# Nanobody design against a bacterial lumazine-binding protein

The target is a bacterial lumazine-binding protein: MHHSSTNDDIAAIQQAALDYLESQHNLDPAQMQRSIHPRMVKRTFWTHRGTGKQYLREASAEEMILLAASYNRDGDKFPATPRKTVEILDVQASVASVKLTADEWIDYMHLVKINDQWTVINVLWAYHDQDLHR

Starting nanobody, numbered sequentially: QVKLQESGGGLVQPGGSLRLSCASSVPIFDISTMGWYRQAPGKQRELVAGIFFGDDLAYADSVKGRFTISRDDAKNTVFLQMNSLTTEDTAVYYCNAKLYDERTTEEYWGQGTQVTVSS

Folding the sequences together gives this model.
């Protein structure tokens, strides 16, 4: 096992975040699978329309892979030139924090490097328009 | 305490249709995410259809265009309409619901219903 350079880590972290988003745009579940750890969890808050009470929603890696195959099937979930802004917030050895900004939502991501491979292990996300969480 | 019960499985010829139902003992589906999984003999359980964030529907490539997931909140029931069945669809089908609240995550599984596609 050998140590990768800092520039190689930054590029790999950016690519994992982009793979996560682009898989949903391109209907590519294999691309999603490459971007995420099998134990990845994606979480957000939600509001029950009838009661107004908030609760947590989450999706597993398997569910996100399935969703990637279907999300943009009608071609209307992204504009012609999608926003794909990746900001690496911090990198410490084999862990990283990233902010990914898409047209309709933000993903706050934690990534981990295991056996020289960077993958997403946590996503906490929200729509830009908070009223869409219902 | 929450119980999910699948029904509607059975023996069907290739090209046939079945409608699976998953009834909940209490009304949870309006605040849950839902999925249908299947497990064929000797294979791992796989997610084939789901209703996720914002009522987004998703399907595995192997069933896309043939299977439709839906729910009826008034009946506390989620359905899987399965058309154009092939022998590769033979499996036990399981209903899954995930209820998330402020403190806990509860995942519920039905007991399964057998679907057999055979000449």
């Amino acid at each position: 096992m050998h140590h990768s350079s800092t520039n190689d880590d930054i590029a790999a972290i950016q690519q994992a975040a982009l793979d996560y988003l682009e898989s949903q745009h391109n209907l590519d579940p294999a691309q999603m699978q490459r971007s995420i750890h099998p134990r990845m969890v994606k979480r957000t808050f939600w509001t029950h329309r009838g009661t107004g009470k908030q609760y947590l929603r989450e999706a597993s890696a398997e569910e996100m892979i399935l969703l990637a195959a279907s999300y943009n099937r009608d071609g209307d979930k992204f504009p012609a030139t999608p926003r794909k802004t990746v900001e690496i917030l911090d990198v410490q050895a084999s862990v990283a924090s990233v902010k990914l900004t898409a047209d309709e939502w933000i993903d706050y991501m934690h990534l981990v490097k295991i056996n020289d491979q960077w993958t997403v292990i946590n996503v906490l996300w929200a729509y830009h328009d908070q009223d869409l969480h219902r | 305490q929450v119980k999910l019960q699948e029904s509607g499985g059975g023996l069907v010829q290739p090209g046939g249709s079945l409608r699976l139902s998953c009834a909940s003992s209490v009304p949870i589906f309006d605040i849950s995410t839902m999925g249908w999984y299947r497990q064929a003999p000797g294979k791992q359980r796989e997610l084939v259809a789901g209703i996720f964030f914002g009522d987004d529907l998703a399907y595995a490539d192997s069933v896309k265009g043939r299977f439709t997931i839906s729910r009826d909140d008034a009946k506390n029931t989620v359905f899987l309409q399965m058309n154009s069945l092939t022998t590769e669809d033979t499996a036990v089908y399981y209903c899954n619901a995930k209820l998330y609240d402020e403190r806990t995550t509860e995942e519920y599984w039905g007991q399964g219903t057998q679907v057999t596609v055979s000449s």

All structures and binding changes here are computed predictions, not experimental observations.

## Round 1: Isoleucine in place of Leu57, leucine in place of Tyr100, glutamate in place of Arg103

In the binder, Leu57 (CDR2) grazes target Ser70 and Arg73, Tyr100 (CDR3) rests on target Leu56, Arg57 and Glu58, and Arg103 (CDR3) has no steady partner. Is the variant a stronger binder than the starting design?

Yes, it is predicted to be stronger, and it becomes the template for further changes. Ile57 gains a backbone hydrogen bond to target Arg73, and Leu100 pairs backbones with target Leu56, while Glu103 stays free. These bonds may explain the gain, though no single change can be credited.

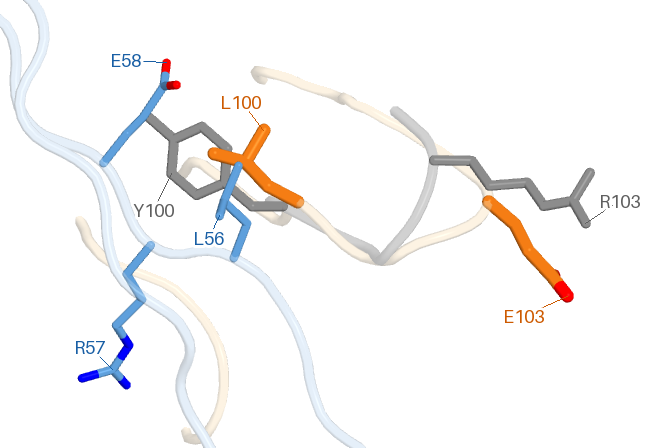
Leucine in place of Tyr100 and glutamate in place of Arg103, with old side chains gray, new ones orange, and target Leu56, Arg57 and Glu58 blue. The close-ups each come from a single predicted structure, whose polar contacts are dashed; the discussion ignores those that don't recur across predictions.

## Round 2: Proline in place of Ile57, asparagine in place of Tyr59, glutamate in place of Asp101

Binder Ile57 and Tyr59 make backbone hydrogen bonds to target Arg73 and Ser70 respectively, and Asp101 brushes target Tyr55. What's the verdict?

Unfavourable, with weaker predicted binding. Glu101 packs against target Tyr55 and Asn59 keeps its bond, but Pro57 loses the link to Arg73, perhaps because proline constrains the backbone and lacks an amide hydrogen.

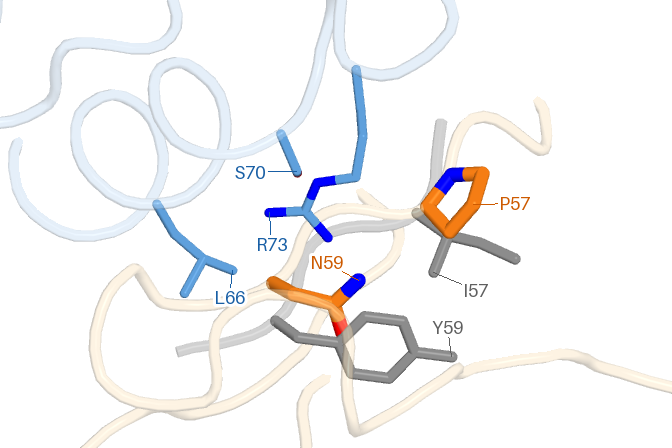
Asparagine in place of Tyr59 and proline in place of Ile57, with target Leu66, Ser70 and Arg73.

## Round 3: Serine in place of Thr33

Thr33, in CDR1, leans on target Arg57. Would serine make binding worse or better?

Worse, the model predicts. Ser33 only skims target Glu58, suggesting that threonine's methyl group supplies useful packing.

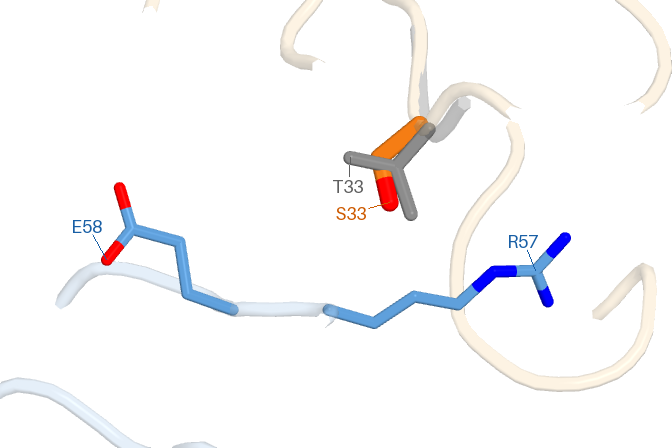
Serine in place of Thr33, with target Arg57 and Glu58.

## Round 4: Glutamine in place of Ser32

Neighbouring Ser32 lightly touches target Arg57. Does glutamine represent an improvement?

No, a large predicted regression. The variant cannot be placed reliably on the target, so crowding by the longer side chain is only a guess.

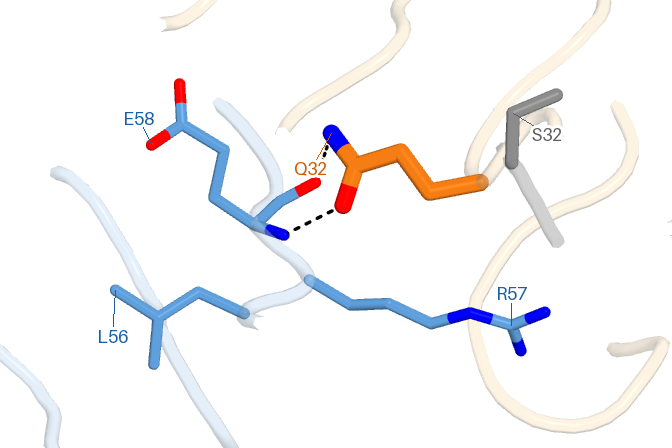
Glutamine in place of Ser32, with target Leu56, Arg57 and Glu58.

## Round 5: Arginine in place of Phe53

Phe53, in CDR2, nestles among target Lys42, Thr44, Arg57, Glu58, Ala59 and Trp125. Does binding rise with arginine?

No, predicted binding falls sharply, leaving no dependable pose. Losing the ring and adding positive charge near target Lys42 and Arg57 may both hurt.

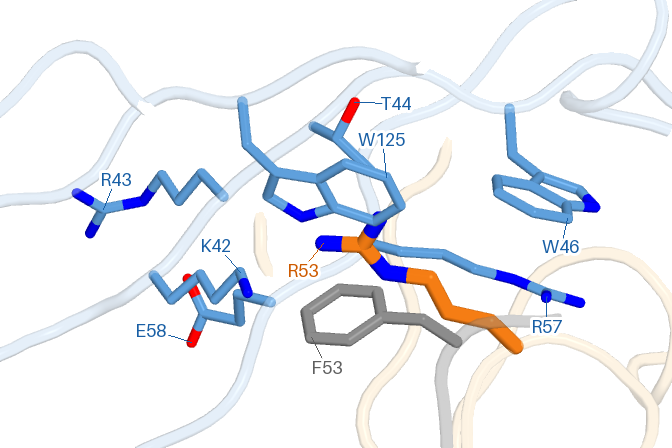
Arginine in place of Phe53, overlaid on the template's pose, with target Lys42, Arg57 and Trp125.

## Round 6: Tyrosine in place of Phe52, tryptophan in place of Phe53, threonine in place of Gly54, serine in place of Ala58

Beside the broadly packed Phe53, binder Phe52 contacts target Glu63 and Leu66. Gly54 grazes target Trp46, Arg57 and Tyr127, and Ala58 meets target Leu66 and Leu67. Does the variant hold on more tightly?

Seemingly not; its modelled grip loosens greatly, and its position is uncertain. Added bulk and polarity may spoil CDR2's fit.

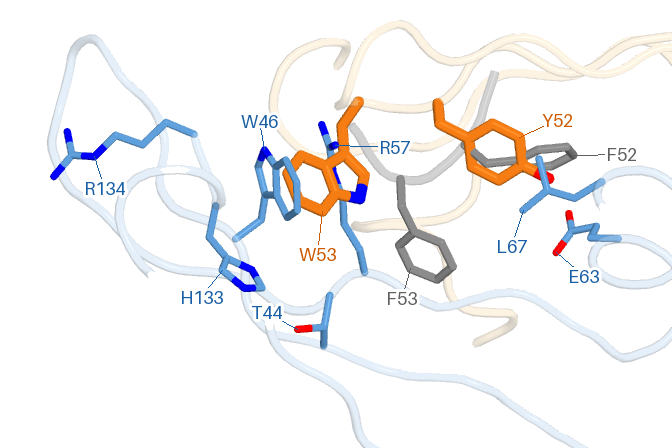
Tryptophan in place of Phe53 and tyrosine in place of Phe52, overlaid on the template's pose, with target Trp46, Arg57 and Glu63.

## Round 7: Glutamate in place of Phe52, aspartate in place of Phe53, serine in place of Ile57, arginine in place of Leu100

The binder's two phenylalanines cover target residues including Leu66 and Ala59, while Ile57 and Leu100 make backbone bonds to target Arg73 and Leu56. Is this variant stronger than the template?

No, it is predicted to be far weaker, with no trustworthy placement. Making four hydrophobic side chains polar or charged probably strips away packing.

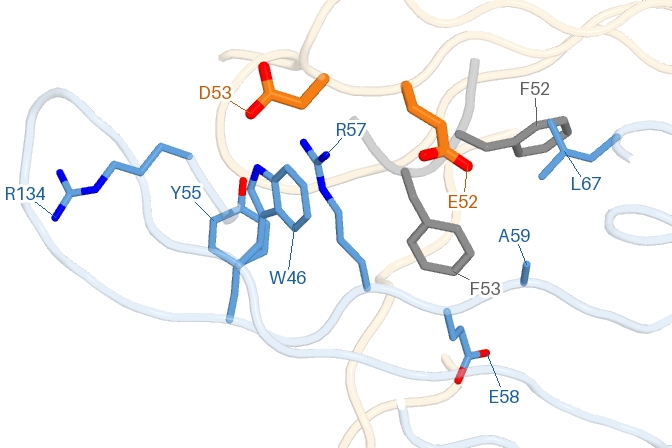
Aspartate in place of Phe53 and glutamate in place of Phe52, overlaid on the template's pose, with target Arg57, Glu58 and Leu67.

## Round 8: Serine in place of Lys98

Lys98, in CDR3, forms a salt bridge with target Glu63. What's the verdict on serine?

Very unfavourable: computed binding is much weaker, and no clear pose emerges. Short, neutral serine cannot make the bridge, which therefore seems important.

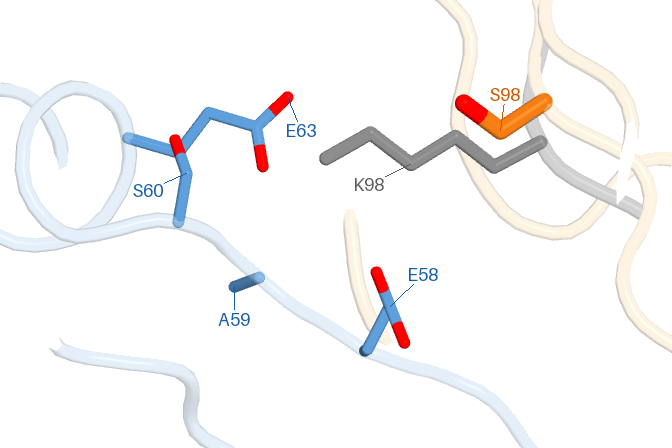
Serine in place of Lys98, with target Glu58, Ser60 and Glu63.

## Round 9: Glycine in place of Ala58, histidine in place of Leu100, glycine in place of Asp101

Binder Ala58 sits against target Leu66 and Leu67, Leu100 bonds to target Leu56, and Asp101 skims target Tyr55. Would these changes make binding worse or better?

Neither, by prediction, so the round 1 template stays. His100 loses the backbone bond but contacts target Arg57 and Glu58, and the glycines touch little. New contacts from binder Ile57 and Tyr59 to target Ser70 may compensate.

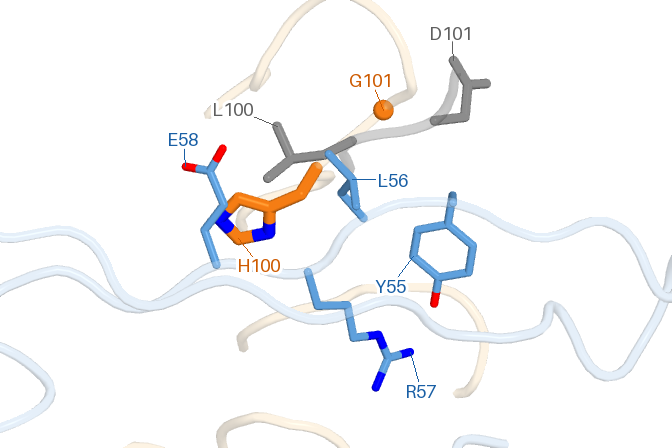
Histidine in place of Leu100 and glycine in place of Asp101, with target Tyr55 through Glu58.

## Round 10: Aspartate in place of Ser32, leucine in place of Phe52, glutamate in place of Gly54, valine in place of Thr105

Binder Ser32 and Gly54 just reach target Arg57, Phe52 lies against target Glu63 and Leu66, and Thr105 (CDR3) has no lasting contact. Is this variant an improvement?

Yes, a predicted improvement, and the new template. The pose shifts, and both Asp32 and Glu54 form salt bridges with target Arg57, hydrogen-bonding to target Tyr55 and His48 respectively. Leu52 meets target Glu63 and Leu67, Val105 meets target Tyr55, and Glu103 now pairs backbones with target Leu56. Charge pairing plausibly helps, though it is not tested alone.

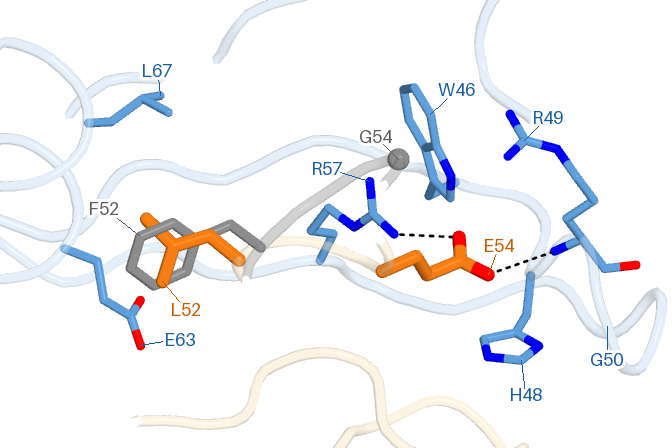
Glutamate in place of Gly54 and leucine in place of Phe52, with the old binder overlaid on the new pose beside target His48, Arg57 and Leu67.

## Round 11: Threonine in place of Asp32, asparagine in place of Gly50, arginine in place of Tyr59, valine in place of Leu100

Binder Asp32 engages target Tyr55 and Arg57, Gly50 and Tyr59 (CDR2) brush target Leu66, and Leu100 now rests on target His48 and Tyr55. Does binding rise?

No, it falls steeply in the model, without a reliable pose. Losing Asp32's salt bridge is one possible cause among several.

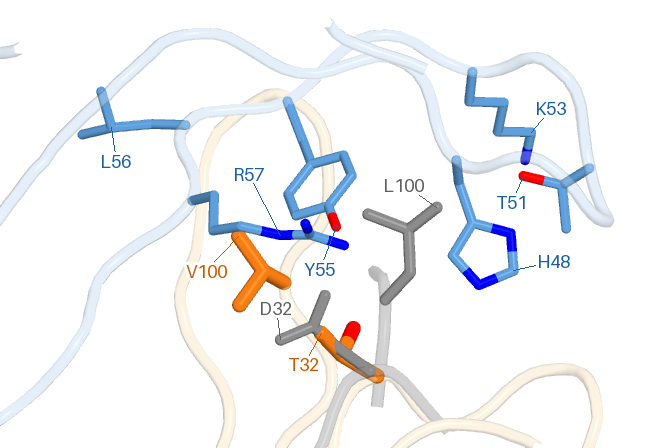
Valine in place of Leu100 and threonine in place of Asp32, overlaid on the template's pose, with target His48, Tyr55 and Arg57.

## Round 12: Isoleucine in place of Asp56

Asp56, in CDR2, lies against target Leu67. Does the isoleucine variant hold on more tightly?

Seemingly yes, by prediction, and it becomes the template. Ile56 packs against target Tyr71, and binder Phe29, Ile31 and Phe53 gain contacts with target Thr51, His48 and Leu67 respectively. This hydrophobic helix surface probably suits a nonpolar side chain better than a charge.

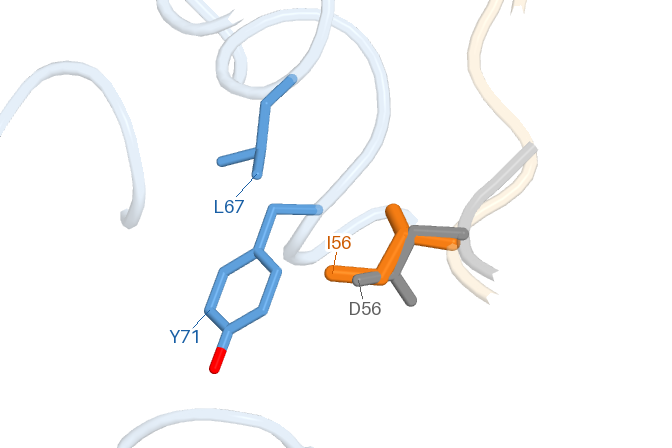
Isoleucine in place of Asp56, with target Leu67 and Tyr71.

## Round 13: Phenylalanine in place of Thr104

Thr104, in CDR3, grazes target Tyr55 and Leu56. Is the phenylalanine variant a stronger binder?

No, it is predicted to be equivalent and is not kept. The ring hardly reaches target Tyr55, so its bulk apparently goes unused.

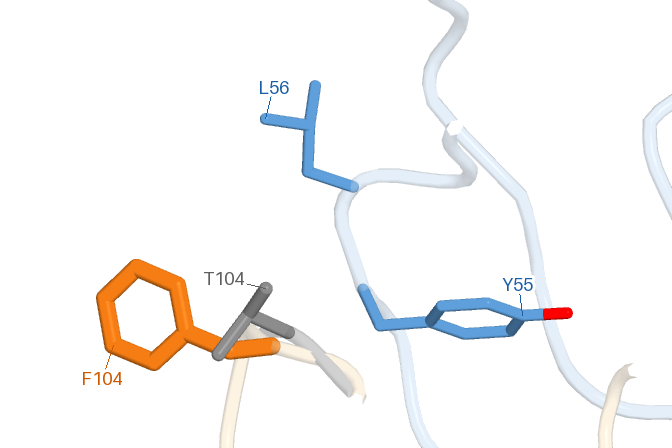
Phenylalanine in place of Thr104, with target Tyr55 and Leu56.

## Round 14: Asparagine in place of Thr33, aspartate in place of Gly50, arginine in place of Ile57

Binder Thr33 now skims target Glu63, Gly50 skims target Leu66, and Ile57 makes its backbone bond to target Arg73. Would binding become worse or better?

Much worse, the model predicts, with no settled pose to explain why. Position 50 may lack room for a side chain, which would also fit round 11, but neither round isolates it.

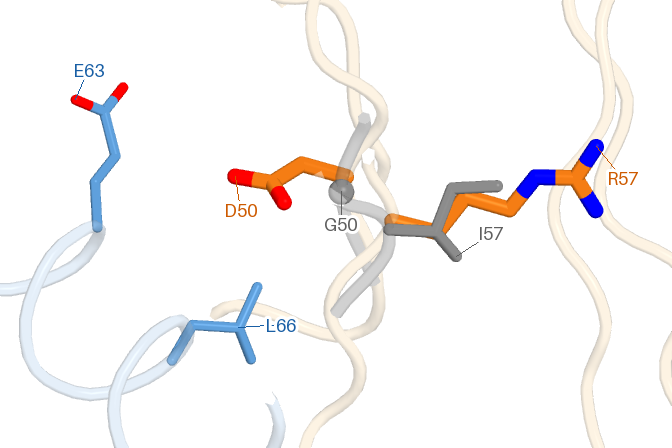
Arginine in place of Ile57 and aspartate in place of Gly50, overlaid on the template's pose, with target Glu63 and Leu66.

## Round 15: Threonine in place of Ile56

Binder Ile56 rests on target Tyr71. Does threonine represent an improvement?

No, a predicted regression. Thr56 contacts target Leu67 and Ser70 instead, and CDR1 loses hydrogen bonds to target His48 and Tyr55. Although binder Phe53 and Glu54 gain contacts, the smaller, more polar side chain seems a poorer fit.

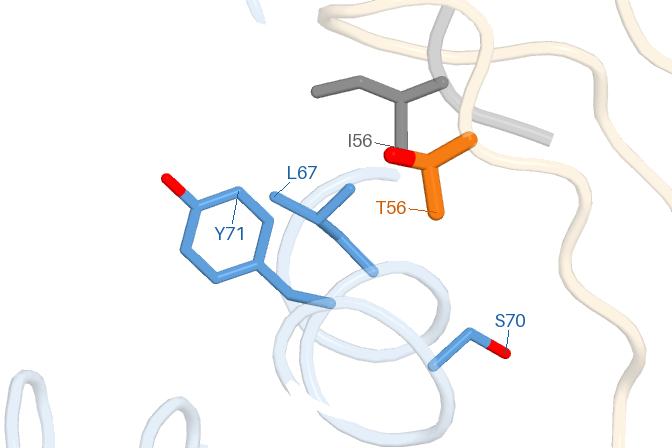
Threonine in place of Ile56, with target Leu67, Ser70 and Tyr71.

## Round 16: Isoleucine in place of Phe29, asparagine in place of Glu54, phenylalanine in place of Ile56

Binder Phe29 (CDR1) touches target Thr51, and Ile56 touches target Tyr71. Glu54 hydrogen-bonds to target Trp46, His48 and the Arg49 backbone, and pairs with target Arg57. Does binding rise?

No, computed binding drops greatly. Phe56 contacts target Leu67 and Tyr71, but Ile29 and Asn54 find no steady partners. Losing glutamate's network is a likely contributor, though the changes cannot be separated.

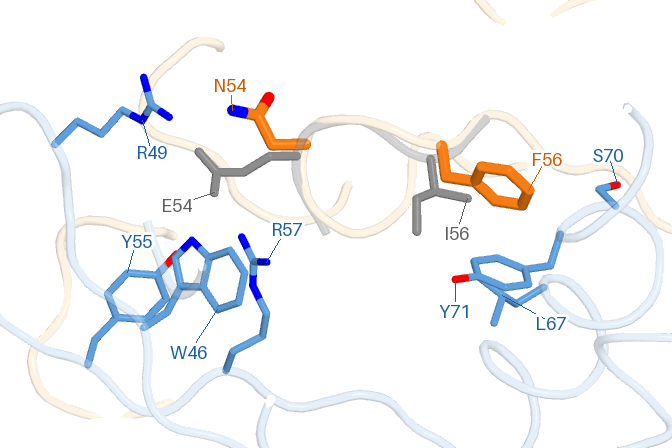
Asparagine in place of Glu54 and phenylalanine in place of Ile56, with target Trp46, Arg57 and Tyr71.

## What this target wants from a binder

The best design, from round 12, is predicted to bind far better than the start: QVKLQESGGGLVQPGGSLRLSCASSVPIFDIDTMGWYRQAPGKQRELVAGILFEDIIAYADSVKGRFTISRDDAKNTVFLQMNSLTTEDTAVYYCNAKLLDEETVEEYWGQGTQVTVSS

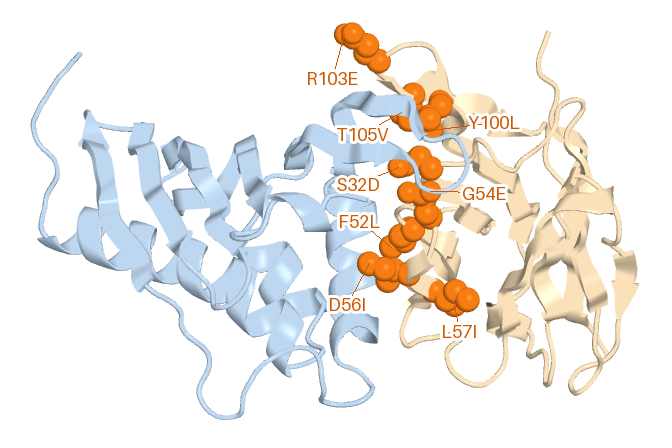
The final complex, with the target pale blue, the binder pale orange and changed side chains as orange spheres.

The predictions favour complementary charges: acidic side chains at binder positions 32 and 54 around target Arg57, and lysine at 98 opposite target Glu63. They also favour hydrophobic packing, with binder Phe53 against target Arg57 and Ala59, Leu52 and Ile56 against target Leu67 and Tyr71, and Leu100 and Val105 against target Tyr55. Backbone hydrogen bonds from binder Ile31, Ile57, Tyr59 and Glu103 support this interface. The evidence is clearest for Phe53, Ile56 and Lys98, each tested alone.

In the binder, the predictions argue against charge at 53, aspartate or threonine at 56, glutamine at 32, and serine at 33 or 98. Less certainly, they discourage proline at 57 and enlarging Gly50.